The starting design is a 116-residue nanobody directed at a thioredoxin-like fold domain-containing protein from Arcobacteraceae. All structures and binding effects described here come from computation, not from experiment.

Target sequence: MNDIKSNNNLKALLTNEYQVKIIDTMQNDVPSFLPFEGTVPAIFITNNDRFIGDSLKGYIPSNELMRYLIDIKKYLNENDKRTYYVF

Starting nanobody: EVQLVESGGGLVQAGGSLGLSCSASGLSFGPFSMGWYRQAPGKQREFVARITRLGYTNYADTVKGRFTISRDNAKNTVYLQMNSLKPEDTAVYYCSSTDLYNERYWGQGTLVTVSS

Co-folded model of the target and the binder:
């Protein structure tokens, strides 16, 4: 498995399908609808500003994360606002 | 209809081992977070262990090193292997699962009794 290729595919998926927000807790308030517990790195997915799925904590290989994001997208409506939060 | 069905509870001697399982059905997108909570007589329900859909785990401090949670996503089933059991582990153990929108569902519980 080519991790560089998987990383580029992940970037393309995020760019095309999600609004991406990078949160630096030293500079930004944590949105109240996210179950952030203070541990970084952490990834949260929202649909129409509602937290969905799992809290994804720690390092996750790019191919596993991409498979998860594709899996979640199957259950959502095309017009829904999907946001990818990374802390 | 969402159903969580636990099995594996029973009576075991202190120092012994016991395995629990829980199968989830009726969740449109399959279970996301799955886990175990327990409630001893006269006490509040407490967290035991949790496992995410990708397989990342968390444990209560009181069970770390003794209990192991795992899951089989093809079967929508979560397992709890309990080793080095103590009388303090005596409780009704409840399976828990969340759906895509983090609504939490509970099983009816299975009794684990650890005798000294």
């Amino acid at each position: 498995m080519n991790d560089i290729k998987s990383n580029n595919n992940l970037k393309a998926l995020l760019t095309n399908e999600y609004q991406v927000k990078i949160i630096d807790t030293m500079q930004n308030d944590v949105p109240s609808f996210l179950p952030f517990e203070g541990t970084v790195p952490a990834i949260f997915i929202t649909n129409n500003d509602r937290f969905i799925g799992d809290s994804l904590k720690g390092y996750i290989p790019s191919n596993e994360l991409m498979r998860y994001l594709i899996d979640i997208k199957k259950y959502l409506n095309e017009n829904d606002k999907r946001t990818y939060y990374v802390f | 209809e969402v159903q969580l069905v636990e099995s594996g509870g029973g009576l075991v001697q202190a120092g012994g081992s016991l395995g629990l399982s829980c199968s989830a059905s009726g969740l449109s997108f399959g279970p996301f977070s799955m886990g175990w909570y327990r409630q001893a007589p006269g006490k509040q329900r407490e967290f035991v262990a949790r496992i995410t859909r990708l397989g990342y785990t968390n444990y209560a401090d009181t069970v770390k090193g003794r209990f192991t949670i795992s899951r089989d996503n093809a079967k929508n089933t979560v397992y709890l292997q309990m080793n080095s059991l103590k009388p303090e582990d005596t409780a009704v153990y409840y399976c828990s699962s969340t759906d895509l929108y983090n609504e939490r569902y509970w099983g009816q519980g299975t009794l684990v009794t650890v005798s000294s």

Residues are numbered sequentially along each chain. The nanobody sits on a target loop running from R50 to I60 and on the neighboring helix, which carries Y68, D71, I72 and Y75. All three of its binding loops take part: CDR1 bridges loop and helix, CDR2 gathers around target D54, I60 and Y68, and CDR3 lies along target R50 to G53. This design is the first lead, and each variant is built from and compared with the current lead.

## Variant 1: T52D and L100H

This pair is computed to be strongly unfavorable. In the lead, binder T52 in CDR2 rests against target D54, while binder L100 in CDR3 packs on target I52 and shares a backbone hydrogen bond with G53. The variant has no reliable pose, so its contacts are unknown. Placing one acid beside another could be costly, as could putting a polar ring on a hydrophobic spot.

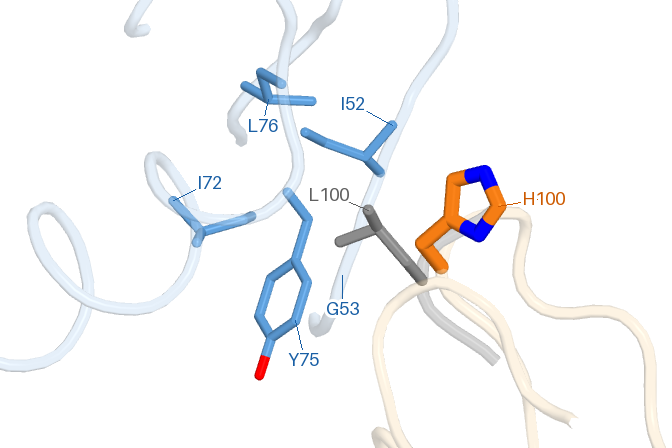
L100H near target I52, G53 and Y75, with the old side chain in gray, the new one in orange and target residues in blue. Here and below, any dashes link polar atoms that lie close in one sampled model; a bond that most other predictions lack is treated as absent in the text.

## Variant 2: S33T and L54Y

Here too, the computed effect is highly unfavorable. Binder S33 in CDR1 normally hydrogen-bonds through its backbone to target D54, and binder L54 in CDR2 nestles against target I60 and Y68. Both replacements add bulk, which may crowd the interface, but the variant cannot be placed with enough certainty to tell.

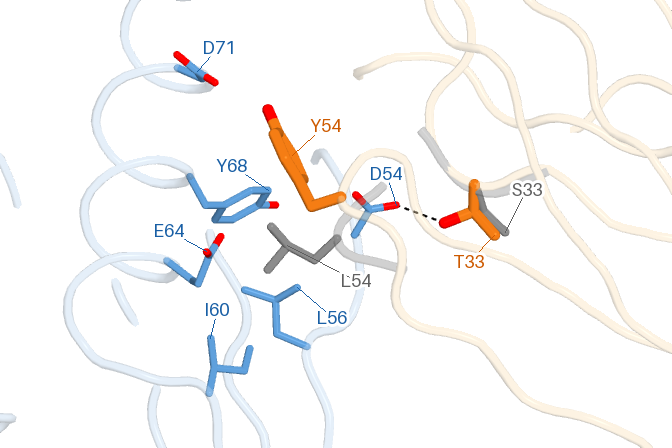
L54Y and S33T, shown with target D54, I60 and Y68.

## Variant 3: F32L and R53F

Together, these mutations are computed to be unfavorable. The ring of binder F32 in CDR1 spans target G53, D54, Y68 and I72, and binder R53 in CDR2 forms a salt bridge with target D71. No dependable pose emerges. Leucine would probably cover less surface, and phenylalanine has no charge to offer D71.

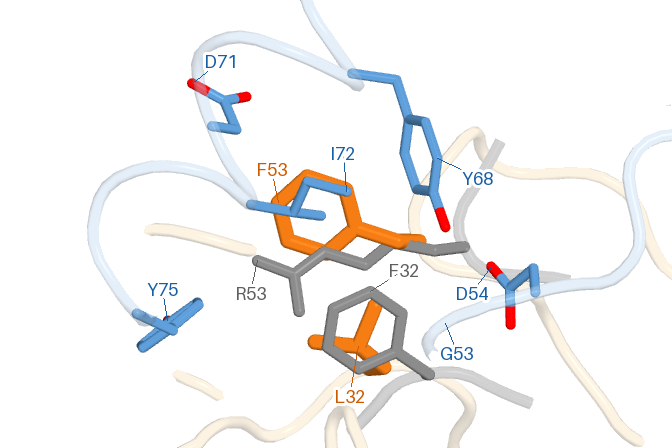
R53F and F32L among target D54, Y68, D71 and I72.

## Variant 4: L100F and Y101R

Changing these adjacent CDR3 residues is computed to be very unfavorable. The lead's L100 and Y101 both touch target I52, and Y101 also lies against target R50. The variant's placement is uncertain. A new arginine might be repelled by target R50, and a rigid ring may fit poorly at position 100.

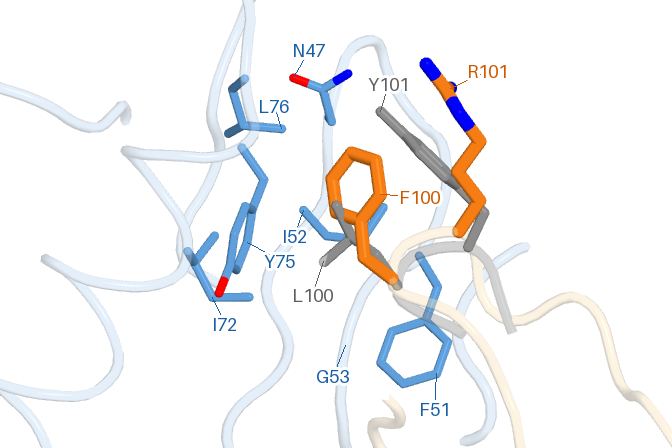
L100F and Y101R beside target F51, I52 and G53.

## Variant 5: L54S and E103Q

The computed result for this variant is unfavorable. Serine gives up the hydrophobic side chain that binder L54 lays on target I60 and Y68. Glutamine removes the charge that pairs binder E103, in CDR3, with target R50. Either loss could matter, and without a trustworthy pose neither can be singled out.

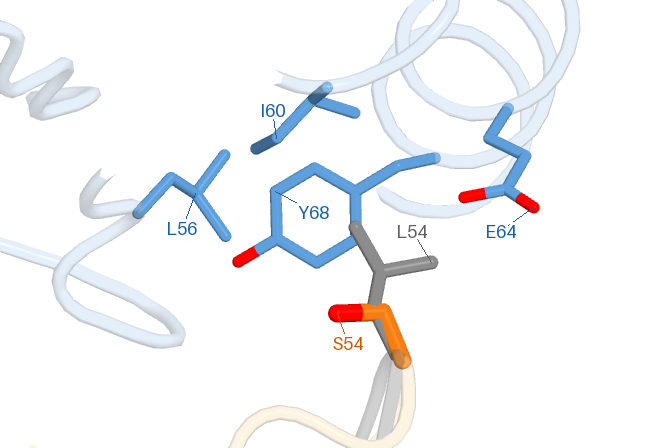
L54S with target I60 and Y68, the variant overlaid on the lead's pose.

## Variant 6: S33F and L100V

This combination is computed to be markedly unfavorable. A large ring replaces the small binder S33 next to target D54, and a shorter side chain replaces binder L100 over target I52. Crowding at one site or lost reach at the other is plausible, though the model finds no convincing arrangement.

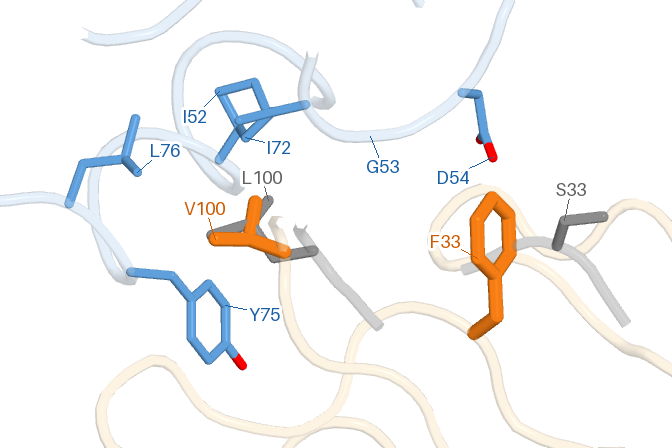
L100V and S33F, with target I52, G53 and D54.

## Variant 7: T52Y and N102L

The two mutations are computed to be sharply unfavorable. In the lead, binder T52 touches target D54, and binder N102 in CDR3 packs on target F51 while hydrogen-bonding to the backbone of G53. A leucine side chain cannot make such a bond. That is a possible cause, but the pose is unresolved and the tyrosine may contribute too.

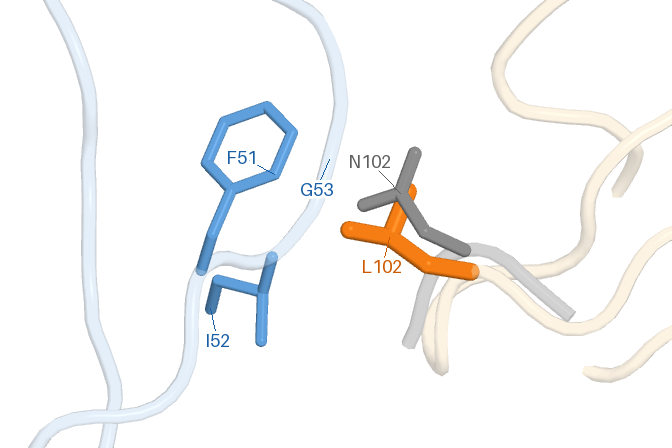
N102L near target F51, I52 and G53, with the variant superimposed on the lead's pose.

## Variant 8: R50G and L100I

This pair is computed to be favorable, and the variant becomes the current lead. Binder I100 keeps leucine's contact with target I52 and its backbone bond to G53, and now also packs on Y75 and L76. Isoleucine branches closer to the backbone, a shape that seems to suit this hydrophobic patch.

In CDR2, binder R50 had been near the like-charged target K57, whereas glycine makes no lasting contact. Elsewhere, binder F32 and R53 gain packing on target Y75, and S33 gains a hydrogen bond to target D54. Better packing and reduced repulsion may both help.

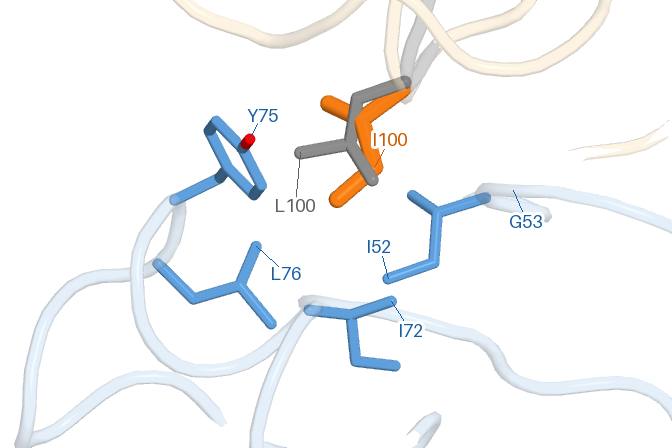
L100I surrounded by target I52, G53, I72, Y75 and L76.

## Variant 9: S33N, I100W and Y101M

The triple mutation is computed to be strongly unfavorable. It enlarges binder S33, the hydrogen-bond partner of target D54, and removes the ring that binder Y101 rests on target R50 and I52. Tryptophan may also be too large for the patch that binder I100 occupies. With no credible pose, these remain conjectures.

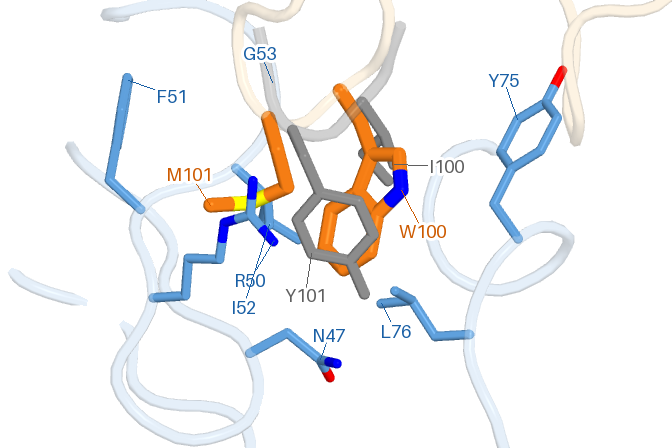
I100W and Y101M laid onto the lead's pose, near target R50, I52, Y75 and L76.

## Variant 10: F29Y, T52S and R53N

The net effect is computed to be unfavorable. Binder Y29 in CDR1 only grazes target Y75, where phenylalanine had packed, and binder S52 scarcely reaches target D54. Binder N53 loses arginine's salt bridge to target D71, its hydrogen bonds to D54 and Y75, and its packing on Y75. Binder F32 also trades contact with Y75 for contact with D54. Position 53 loses the most, suggesting that length and charge matter there.

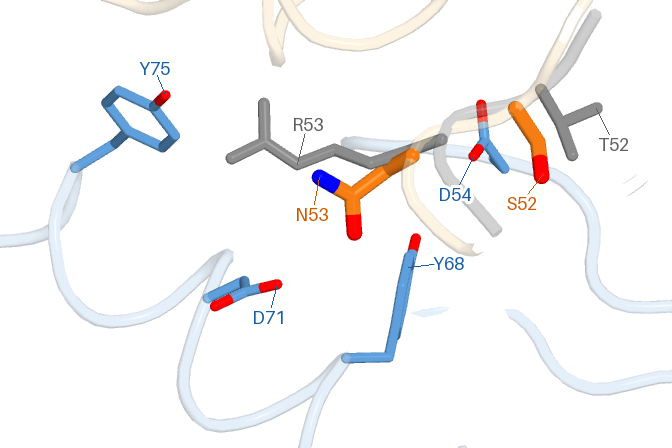
R53N and T52S, shown with target D54, Y68, D71 and Y75.

## Variant 11: G50R, T52F and Y56R

These three CDR2 mutations are computed to be favorable and are carried forward in a new lead. Binder Y56 had only brushed target Y59, I60 and E64. Arginine instead hydrogen-bonds to the backbone of target S55 and packs along K57, which may outweigh the closeness of their positive charges. Binder F52 packs on target D54 as threonine did, and F32 gains contact there, although S33 loses a hydrogen bond to D54 and R53 stops packing on target Y75.

The restored binder R50 makes no persistent contact. Its return shows that glycine is not required here and hints that I100 mattered more in variant 8.

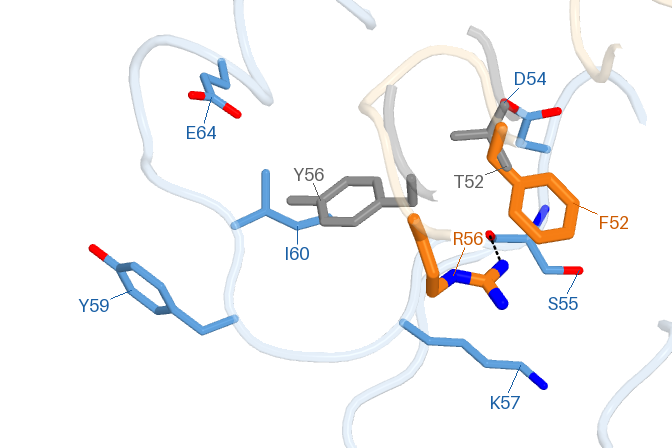
Y56R and T52F alongside target D54, S55, K57 and I60.

## Variant 12: G30S and F32S

This CDR1 pair is computed to be highly unfavorable. Binder F32 had covered target G53, D54, Y68, I72 and Y75, but serine retains only G53. Binder position 30 goes from a faint touch on target Y75 to no stable contact, and Y101 swaps its backbone bond to target R50 for a hydrogen bond to N47. Losing the ring that joins the target's loop and helix is the likeliest cause.

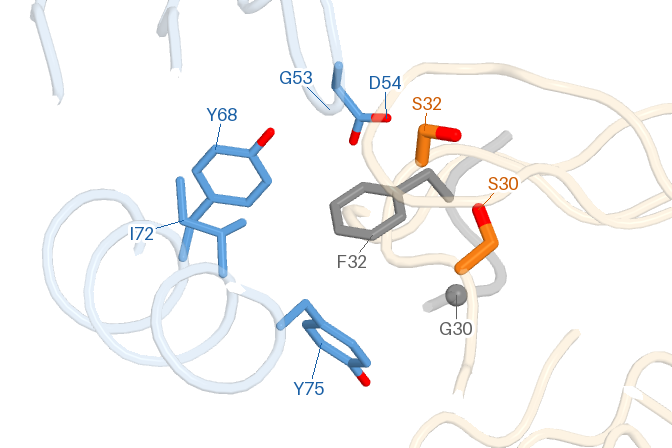
F32S and G30S facing target G53, Y68, I72 and Y75.

## Variant 13: I100L and Y101M

The outcome is computed to be unfavorable. Binder L100 still touches target I52 and I72 but lets go of Y75 and L76. Binder M101 keeps the backbone bond to target R50 without tyrosine's packing on R50 and I52. Farther away, binder F32 loses target Y75, and R53 loses its salt bridge to target D71. The backbone bonds of both mutated residues survive, pointing to side-chain fit as the problem.

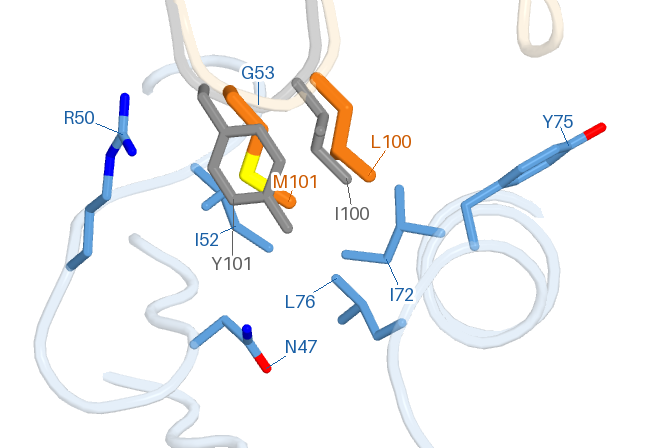
I100L and Y101M with target R50, I52, Y75 and L76.

## Variant 14: S28Q and I100V

Combining these mutations is computed to be unfavorable. Binder position 28 in CDR1 hardly touches target Y75 with either side chain. Binder V100 holds on to target I52 and the G53 backbone but no longer reaches I72, Y75 or L76. Valine branches like isoleucine and is one carbon smaller, so the right branching without the length appears insufficient.

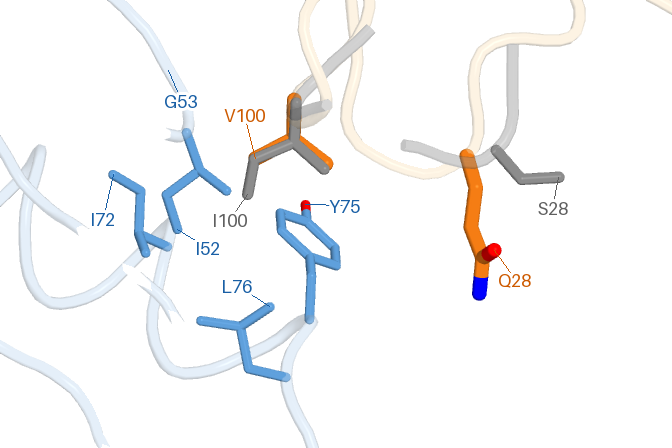
I100V and S28Q, drawn with target I52, I72, Y75 and L76.

## Variant 15: F29K and N58D

This variant is computed to be favorable and takes over as the current lead. Binder K29 packs on target Y75, as phenylalanine did, and adds a hydrogen bond to its backbone. Lysine can do both because it has a hydrocarbon stem and a charged tip. Binder position 58 in CDR2 makes no regular contact before or after, so the contacts favor K29 as the explanation without excluding a role for D58.

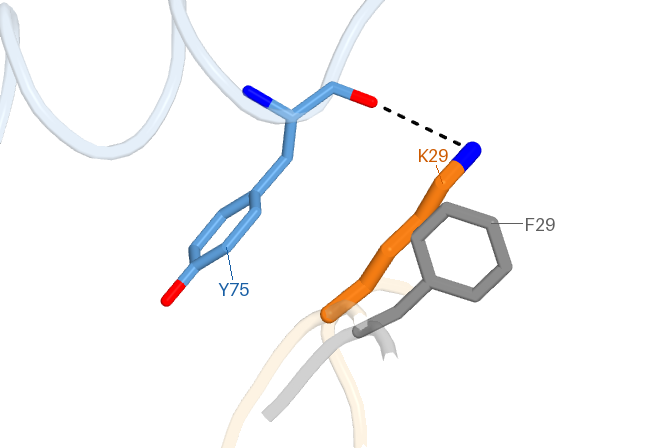
F29K next to target Y75.

## Variant 16: K29Y and I100M

These mutations are computed to be unfavorable. Binder Y29 packs on target Y75 but lacks lysine's bond to the backbone. Binder M100 keeps target I52, Y75 and the G53 backbone bond while losing I72 and L76, and binder R53 no longer packs on target Y68. Unbranched methionine seems to fill the patch less completely than isoleucine.

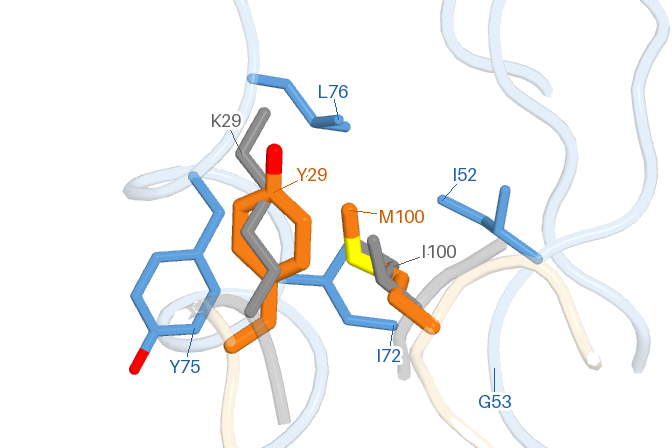
I100M and K29Y among target I52, I72, Y75 and L76.

## What this target wants

The best design is variant 15, which differs from the start by F29K, T52F, Y56R, N58D and L100I. It is computed to be far more favorable than the starting design, and its interface is modelled with confidence.

Final nanobody: EVQLVESGGGLVQAGGSLGLSCSASGLSKGPFSMGWYRQAPGKQREFVARIFRLGRTDYADTVKGRFTISRDNAKNTVYLQMNSLKPEDTAVYYCSSTDIYNERYWGQGTLVTVSS

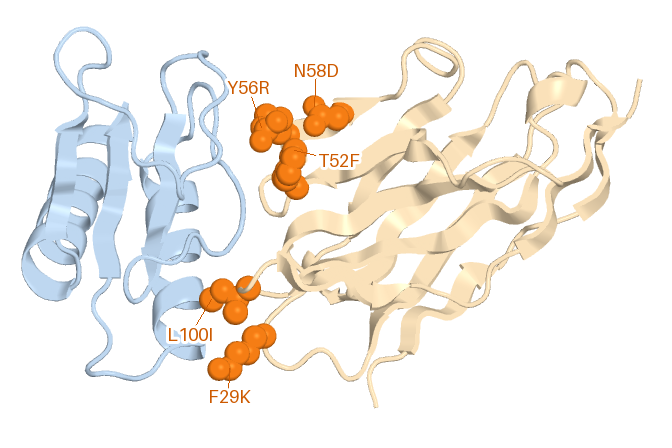
The whole final complex, with the target in pale blue, the binder in pale orange and the side chains that differ from the start as orange spheres.

Mutations were always made in groups, so preferences at single positions are inferences. The predictions favor a hydrophobic core joining the target's loop and helix. Binder F32 supplies a broad ring across both, I100 fits against target I52, I72, Y75 and L76, L54 covers target I60 and Y68, and Y101 lies on target R50 and I52.

Around that core, they favor long, positively charged binder side chains that both pack and form polar bonds: R53 at target D71, R56 at target S55 and K57, and K29 at target Y75. They also favor keeping the small binder S33 beside target D54 and a hydrogen-bonding N102 at target G53. Binder position 52 accepts threonine or phenylalanine, while positions 50 and 58 make no steady contact in the final design.

The predictions argue against shrinking binder F32, enlarging S33, removing the charge of R53 or the ring of Y101, and placing an acid beside target D54. At binder position 100, every variant with a ring fares much worse, and leucine, valine and methionine all cover less of the target than isoleucine.